The target is a DUF86 domain-containing protein from Methanomethylophilaceae.

Target sequence: MVKGGRELGVLRDNLEWIIRYAEGIEEYRTYFGDDFETFADTEVYQDACYSKINQITQCLDRVASKYPEFYTQNFSMPIGSIKGIRNIISHQYENVDVRIVWRFMTEEIPVWESDARSALMRIDDGGDHSLKSPATKRKGFRELFRKH

Starting binder sequence: QKISEEELAEAKEELEEAVENPPPGVSPERAGLWFIFAKAGEVAGELDSSNKLKTLSSLYDQLEEELKRLAQ

Modelled complex:
């Protein structure tokens, strides 16, 4: 549950940054080349994307930690999967399987951006009343991914 | 350095559970992929050897192949 204007501002800021970082990744894909071979052969492209992915995961971690009901109402990916991706990219270059990152970057980041945009629109359109979606549907699935 | 056969079998069983119990609006294949991200990341966080890439690539290959079987 979200309380007061300050907490709503923190949520809004995190959502806006998720969107902006995701847009940055889209710009990199356009600038460098929207194909796996180019991504796999271009370290600066990889590094730029890893940096923004890491920033997005930090924003999602903050939302999930501080506003768990809001997170489950607005984002489907379990936090364990987010932490998993962060662990994978923390071992850059020699130890990163870029296939996993490319799949994540191209298949999941656009969904996170869309979810963040929807959540932000609900906050901006009239406060918090539209955020009461049925979150109970996701409880059992997330237990499979829970890890400290 | 390598994932034991028992650990791999357990991971495949967990993958099957994820595929069979997707969140509302999420395809079985996507739910399974999310588990693969979580599991591969868990293993990446535990490995600290020169064979980390090979171990992770092997795990990913095997889980993705299982996901394809389960999603048929």
């Amino acid at each position: 549950m979200v309380k007061g204007g300050r907490e709503l501002g923190v949520l809004r800021d995190n959502l806006e940054w998720i969107i902006r970082y995701a847009e940055g990744i889209e710009e990199y894909r356009t600038y460098f080349g929207d194909d796996f071979e180019t991504f796999a052969d271009t370290e600066v492209y990889q590094d730029a994307c890893y940096s923004k992915i890491n920033q997005i995961t930090q924003c999602l971690d903050r939302v999930a930690s501080k506003y768990p009901e809001f997170y489950t109402q607005n984002f489907s990916m379990p936090i364990g999967s987010i932490k998993g991706i962060r662990n994978i990219i923390s071992h850059q270059y020699e130890n990163v399987d870029v296939r996993i990152v490319w799949r994540f970057m191209t298949e999941e980041i656009p969904v996170w951006e869309s979810d963040a945009r929807s959540a932000l629109m609900r906050i901006d359109d009239g406060g918090d009343h539209s955020l009461k979606s049925p979150a109970t549907k996701r409880k059992g699935f997330r237990e499979l991914f829970r890890k400290h | 350095q390598k994932i034991s056969e028992e650990e791999l079998a357990e991971a495949k069983e967990e993958l099957e559970e994820a595929v069979e119990n997707p969140p509302p609006g999420v395809s079985p294949e996507r739910a399974g992929l999310w588990f693969i991200f979580a599991k591969a990341g868990e293993v990446a966080g535990e490995l600290d050897s020169s064979n980390k890439l090979k171990t992770l690539s092997s795990l990913y290959d095997q889980l993705e192949e299982e996901l394809k079987r389960l999603a048929q």

All structures and outcomes below are computed rather than measured, so they are plausible predictions that remain unverified.

## Candidate 1: position 41

What does p.Gly41Ser do in the binder's second helix?

Result: The calculation strongly disfavors it, and the starting design remains the parent. The backbone of binder Gly41 hydrogen-bonds to target Asn87, whereas the serine variant cannot be placed reliably on the target. This close approach may leave no room for a side chain.

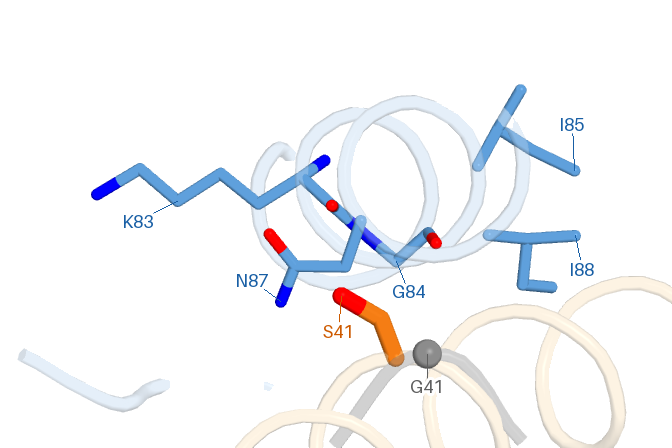
p.Gly41Ser laid onto the parent's pose near target Gly84, Asn87 and Ile88, with the old residue gray, the new side chain orange and target residues blue. These views use one predicted model apiece and draw its polar contacts as dashes; only those that persist from model to model count as bonds in the text.

## Candidate 2: position 45

How does p.Gly45Gln fare, one turn further along that helix?

Result: This candidate is a better predicted binder and becomes the parent. Binder Gly45 only grazes target Asn87, while glutamine is long enough to rest against it. Binder Ala40 also gains contact with target Ile88, so the benefit probably comes from fuller packing across this patch.

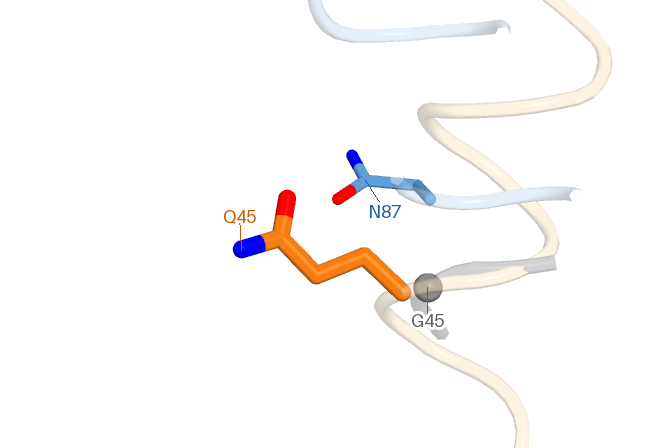
p.Gly45Gln beside target Asn87.

## Candidate 3: position 34

What follows from p.Trp34Leu in the binder's second helix?

Result: The change is predicted to weaken binding greatly and is dropped. Binder Trp34 lies against target Ser76, Met77, Pro78, Glu108, Phe141 and Phe145, and hydrogen-bonds to target Glu108 and, through its backbone, Ser81. Leucine retains only the packing with Met77 and Glu108, presumably because it lacks both the broad ring and its NH donor.

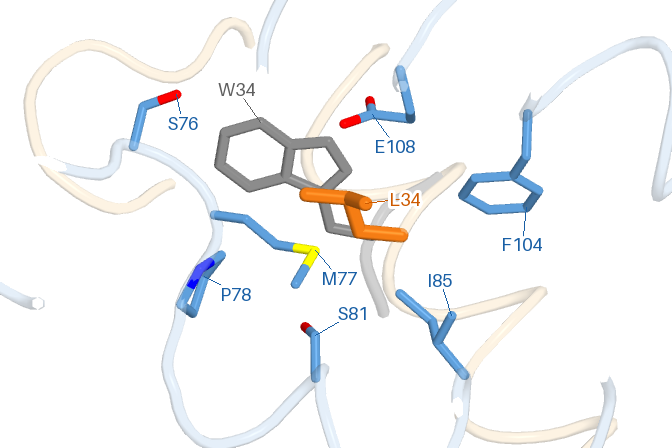
p.Trp34Leu among target Met77, Pro78, Ser81 and Glu108.

## Candidate 4: positions 39 and 61

What is the effect of p.Lys39Asp + p.Asp61Tyr, in the binder's second and third helices?

Result: The pair makes a much poorer predicted binder, and neither change is kept. Binder position 39 has no lasting target contact with either side chain. Binder Asp61 forms a salt bridge with target Arg99, while the uncharged tyrosine merely brushes target Asp97. The hydrogen bond from binder Gly41 to target Asn87 also disappears. Losing the charge pair is a likely cost, though neither change is tested alone.

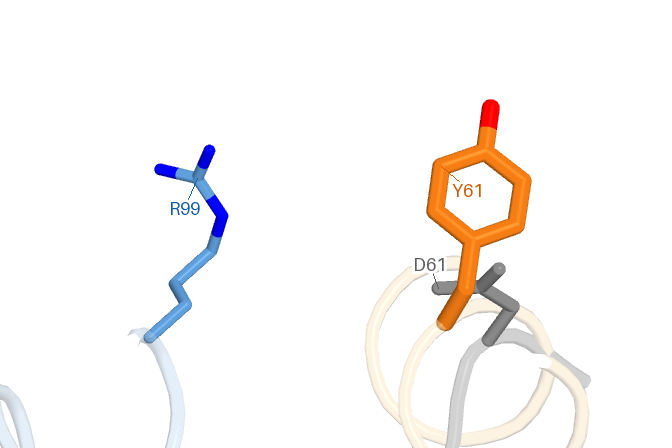
p.Asp61Tyr beside target Arg99.

## Candidate 5: position 34

How does a smaller ring, p.Trp34His, compare with the parent?

Result: It is heavily disfavored by the calculation, so Trp34 stays. Histidine preserves the hydrogen bonds to target Ser81 and Glu108 and still meets target Met77 and Pro78. It gives up packing with target Ser76, Glu108, Phe141 and Phe145, suggesting that hydrogen bonding cannot make up for a smaller surface.

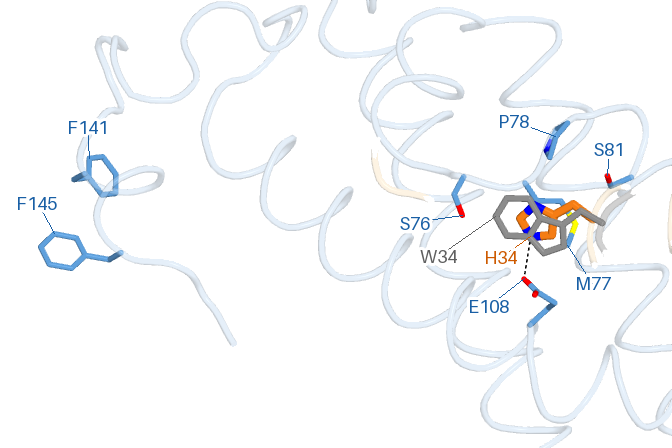
p.Trp34His with target Met77, Pro78, Glu108, Phe141 and Phe145.

## Candidate 6: position 60

What happens with p.Tyr60Leu in the binder's third helix?

Result: Predicted binding weakens sharply, and the parent stands. Binder Tyr60 rests against target Arg99 and Ile100; leucine keeps Ile100 but trades Arg99 for target Asp97. A flat aromatic ring probably suits the arginine better than a branched hydrocarbon suits the charged aspartate.

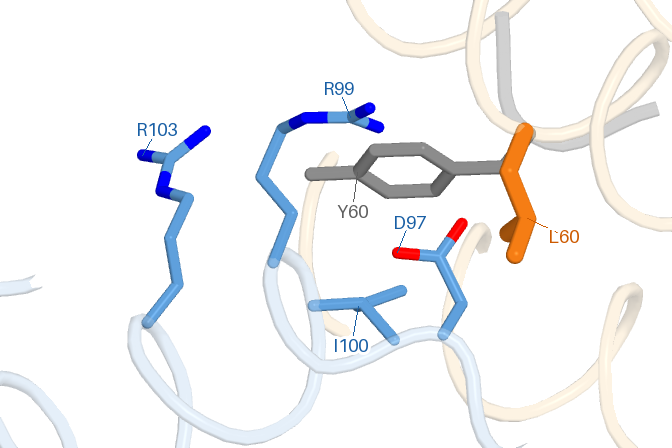
p.Tyr60Leu near target Asp97, Arg99 and Ile100.

## Candidate 7: positions 52 and 53

How does the binder respond to p.Lys52Gln + p.Leu53Lys in its third helix?

Result: The calculation disfavors this candidate, which is set aside. Both binder positions still touch target Asn95, but Lys53 lacks the contact that Leu53 makes with target Asp97, despite its complementary charge. That loss may outweigh a new backbone hydrogen bond from binder Ser49 to target Asn95, although the effects of the two changes cannot be separated.

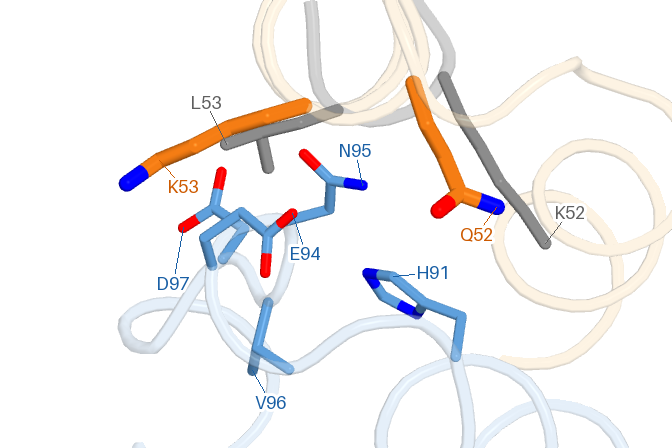
p.Lys52Gln + p.Leu53Lys near target His91, Asn95 and Asp97.

## Candidate 8: positions 29 and 53

What comes of p.Glu29Val + p.Leu53Asn, in the binder's second and third helices?

Result: This is a far poorer predicted binder, and both changes are discarded. Valine cannot maintain the salt bridge from binder Glu29 to target Arg103. Binder Asn53 meets target Glu94 instead of Asn95 and Asp97, and binder Ser57 loses its hydrogen bond to target Asp97. Either site, or both, could account for the decline.

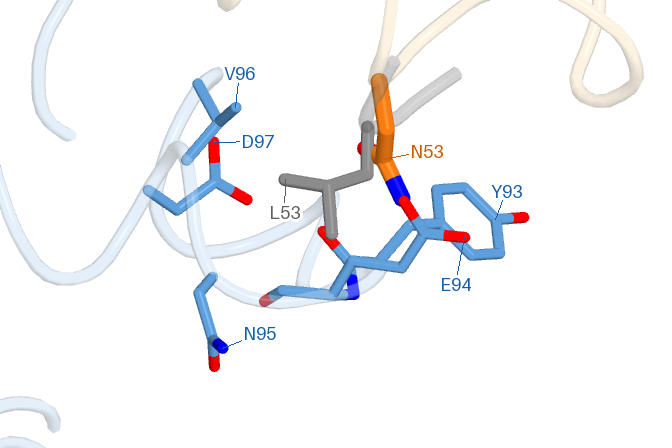
p.Leu53Asn beside target Glu94, Asn95 and Asp97.

## Candidate 9: position 30

What does p.Arg30His do early in the binder's second helix?

Result: It is predicted to weaken binding substantially, so Arg30 is retained. The arginine's salt bridge with target Glu108 gives way to a hydrogen bond, the binder shifts, and contacts with target Phe141 and Leu144 are lost. Histidine, shorter and mostly neutral, seems a poor substitute beside this acidic residue.

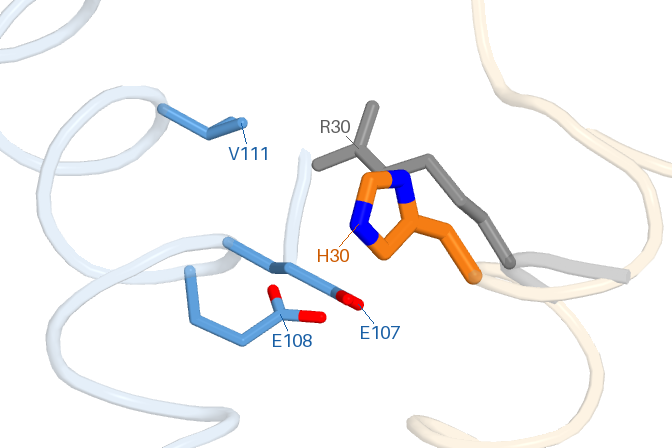
p.Arg30His with target Glu107, Glu108 and Val111.

## Candidate 10: positions 40 and 64

How does p.Ala40Leu + p.Glu64Leu fare, in the binder's second and third helices?

Result: The pair is favored by the calculation and joins Gln45 in the new parent. Binder Leu40 keeps alanine's contact with target Ile88 and also reaches target Ile100. Binder Leu64 only skims target Arg103, with which Glu64 forms a salt bridge. The added hydrophobic packing may outweigh that loss, but the gain can be credited only to the pair.

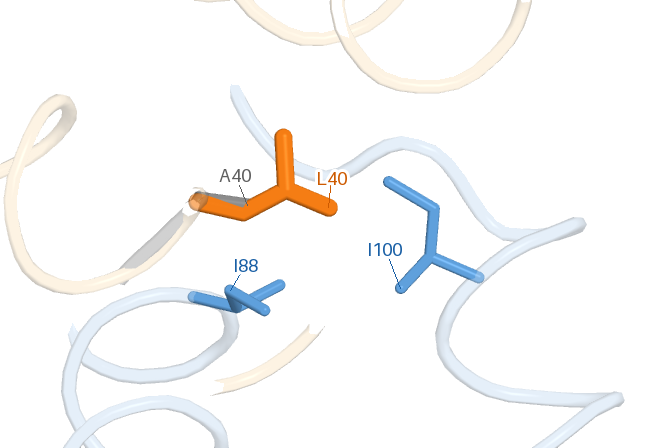
p.Ala40Leu with target Ile88 and Ile100.

## Candidate 11: position 37

What is the outcome of p.Phe37Arg, midway along the binder's second helix?

Result: The calculation disfavors it by a wide margin, leaving the parent unchanged. Binder Phe37 sits against target Ile85, Ile100 and Phe104, while the arginine variant yields no trustworthy arrangement of the complex. Burying a charge among these nonpolar side chains is probably costly.

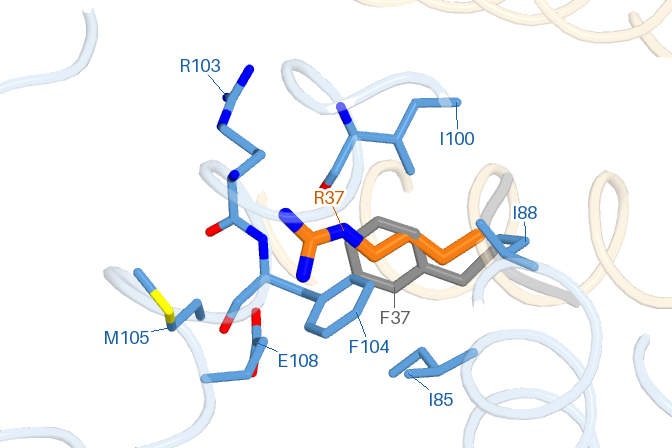
p.Phe37Arg laid onto the parent's pose among target Ile85, Ile100 and Phe104.

## Candidate 12: position 34

How does a short, branched side chain perform in p.Trp34Val?

Result: A large loss of binding is predicted, and the change is not kept. Valine touches only target Met77, giving up tryptophan's other packing and its hydrogen bonds to target Ser81 and Glu108. Like leucine and histidine, it appears too small to span this site.

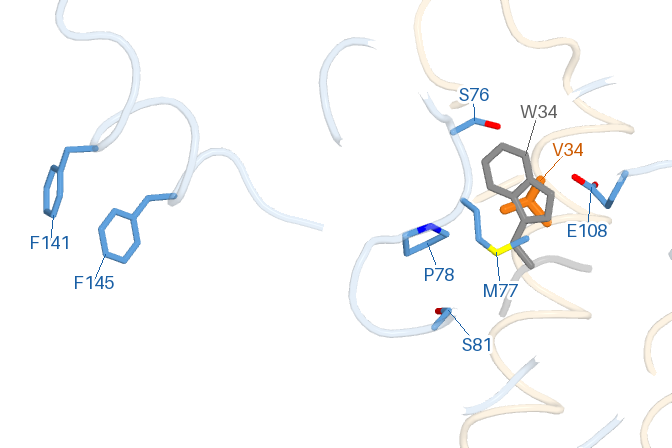
p.Trp34Val near target Met77, Pro78, Ser81 and Glu108.

## Candidate 13: position 37

What happens when p.Phe37Tyr adds a hydroxyl to the binder's ring?

Result: The change is predicted to strengthen binding and is carried forward with Leu40, Gln45 and Leu64. Tyrosine meets target Ile85, Ile100 and Phe104, just as phenylalanine does. The aromatic fit is preserved, but these contacts do not explain the improvement.

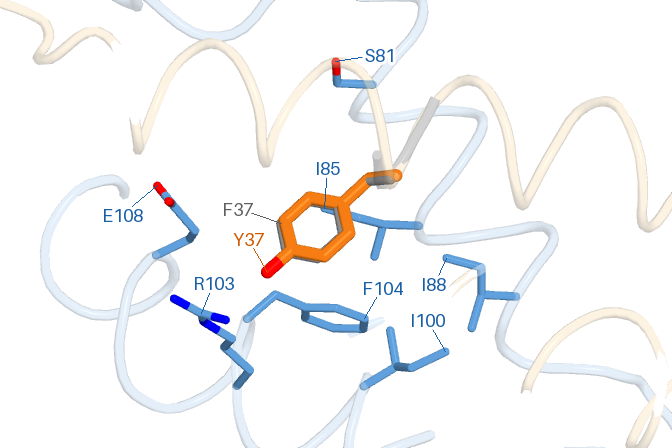
p.Phe37Tyr among target Ile85, Ile100 and Phe104.

## Candidate 14: position 26

What does p.Val26Ala do in the loop before the binder's second helix?

Result: Predicted binding is about the same, and the parent is retained. Binder Val26 makes only glancing contact with target Ser76, and alanine has no persistent partner. Binder Pro23 gains contact with target Pro78, without evident benefit. The valine seems to contribute little to the interface.

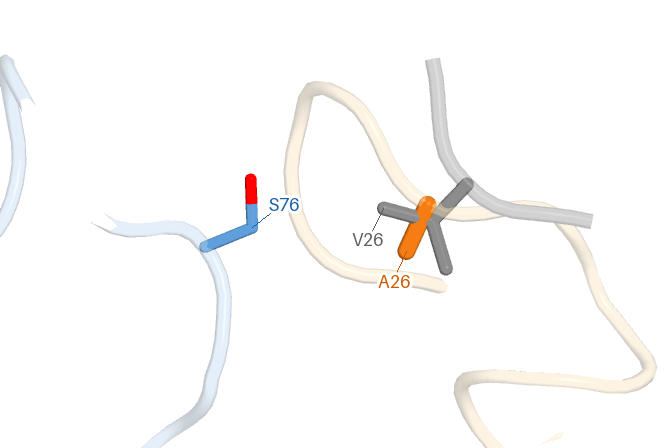
p.Val26Ala near target Ser76.

## Candidate 15: positions 37 and 38

How does p.Tyr37Val + p.Ala38Thr play out in the binder's second helix?

Result: The candidate is a much poorer predicted binder and goes no further. Binder Val37 touches target Gly84 and Ile85 but misses Ile100 and Phe104, and binder Leu40 also loses target Ile100. Where binder Ala38 scarcely meets the target, threonine packs against target Gly80 and hydrogen-bonds to target Ser81. These additions apparently cannot replace the ring's packing, though threonine may carry a cost of its own.

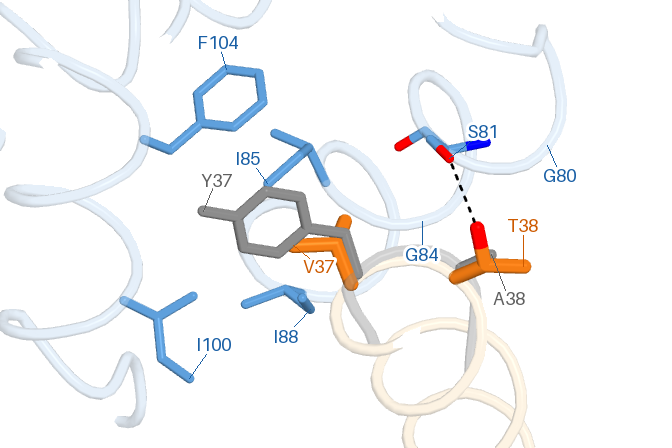
p.Tyr37Val + p.Ala38Thr with target Gly80, Ser81, Ile85, Ile100 and Phe104.

## Candidate 16: position 34

How does the aromatic exchange p.Trp34Tyr compare with the parent?

Result: It is disfavored by the calculation, so Trp34 remains. Tyrosine keeps the hydrogen bonds to target Ser81 and Glu108 and the packing with target Met77, Pro78 and Glu108, but loses target Ser76. Binder Tyr37 gains contact with target Met77. A large ring with a donor seems to imitate tryptophan in part, without covering quite the same surface.

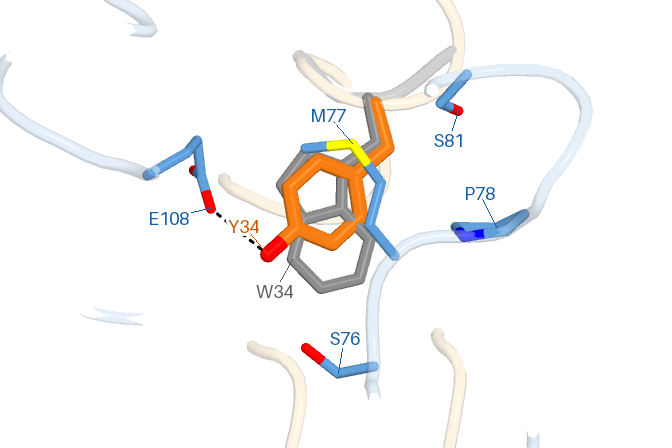
p.Trp34Tyr among target Ser76, Met77, Pro78, Ser81 and Glu108.

## The final design

The best design is candidate 13, which carries p.Ala40Leu + p.Gly45Gln + p.Glu64Leu + p.Phe37Tyr. It is a far better predicted binder than the starting design, and its interface is modelled with confidence.

Final binder sequence: QKISEEELAEAKEELEEAVENPPPGVSPERAGLWFIYAKLGEVAQELDSSNKLKTLSSLYDQLLEELKRLAQ

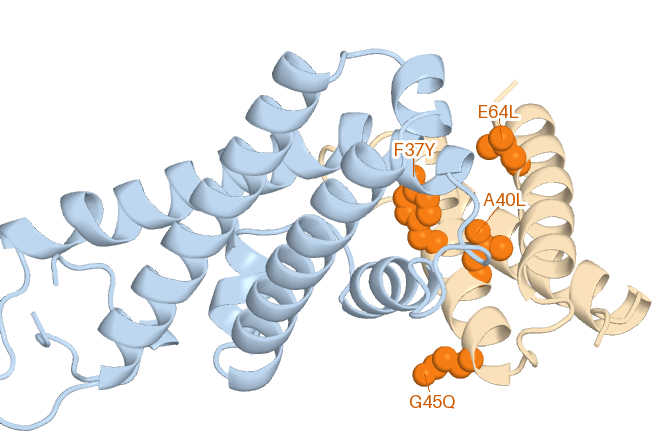
The whole final complex, with the target pale blue, the binder pale orange and the side chains that differ from the start as orange spheres.

## What this target wants from a binder

The predictions favor large aromatic side chains at the center of the binder's second helix. At position 34, tryptophan covers the target loop from Ser76 to Pro78 and hydrogen-bonds to target Glu108; every replacement tried is disfavored. At position 37, tyrosine is preferred to phenylalanine against target Ile85, Ile100 and Phe104. Further along, the calculation favors glycine at 41 and glutamine at 45, both beside target Asn87. Binder Leu40, spanning target Ile88 and Ile100, is favored together with Leu64.

Around this core, the preferred designs pair binder Arg30 with target Glu108 and binder Asp61 with target Arg99. They also keep binder Tyr60 against target Arg99 and Ile100, and binder Leu53 and Ser57 beside target Asp97. The evidence for positions 53 and 61 comes only from paired changes, and position 57 is untested.

The predictions argue against shrinking the binder's aromatic side chains at 34, 37 and 60, placing a charge at 37, crowding position 41, or giving up the salt bridges at 30 and 61. Keeping or adding a hydrogen bond does not appear to compensate for lost aromatic packing.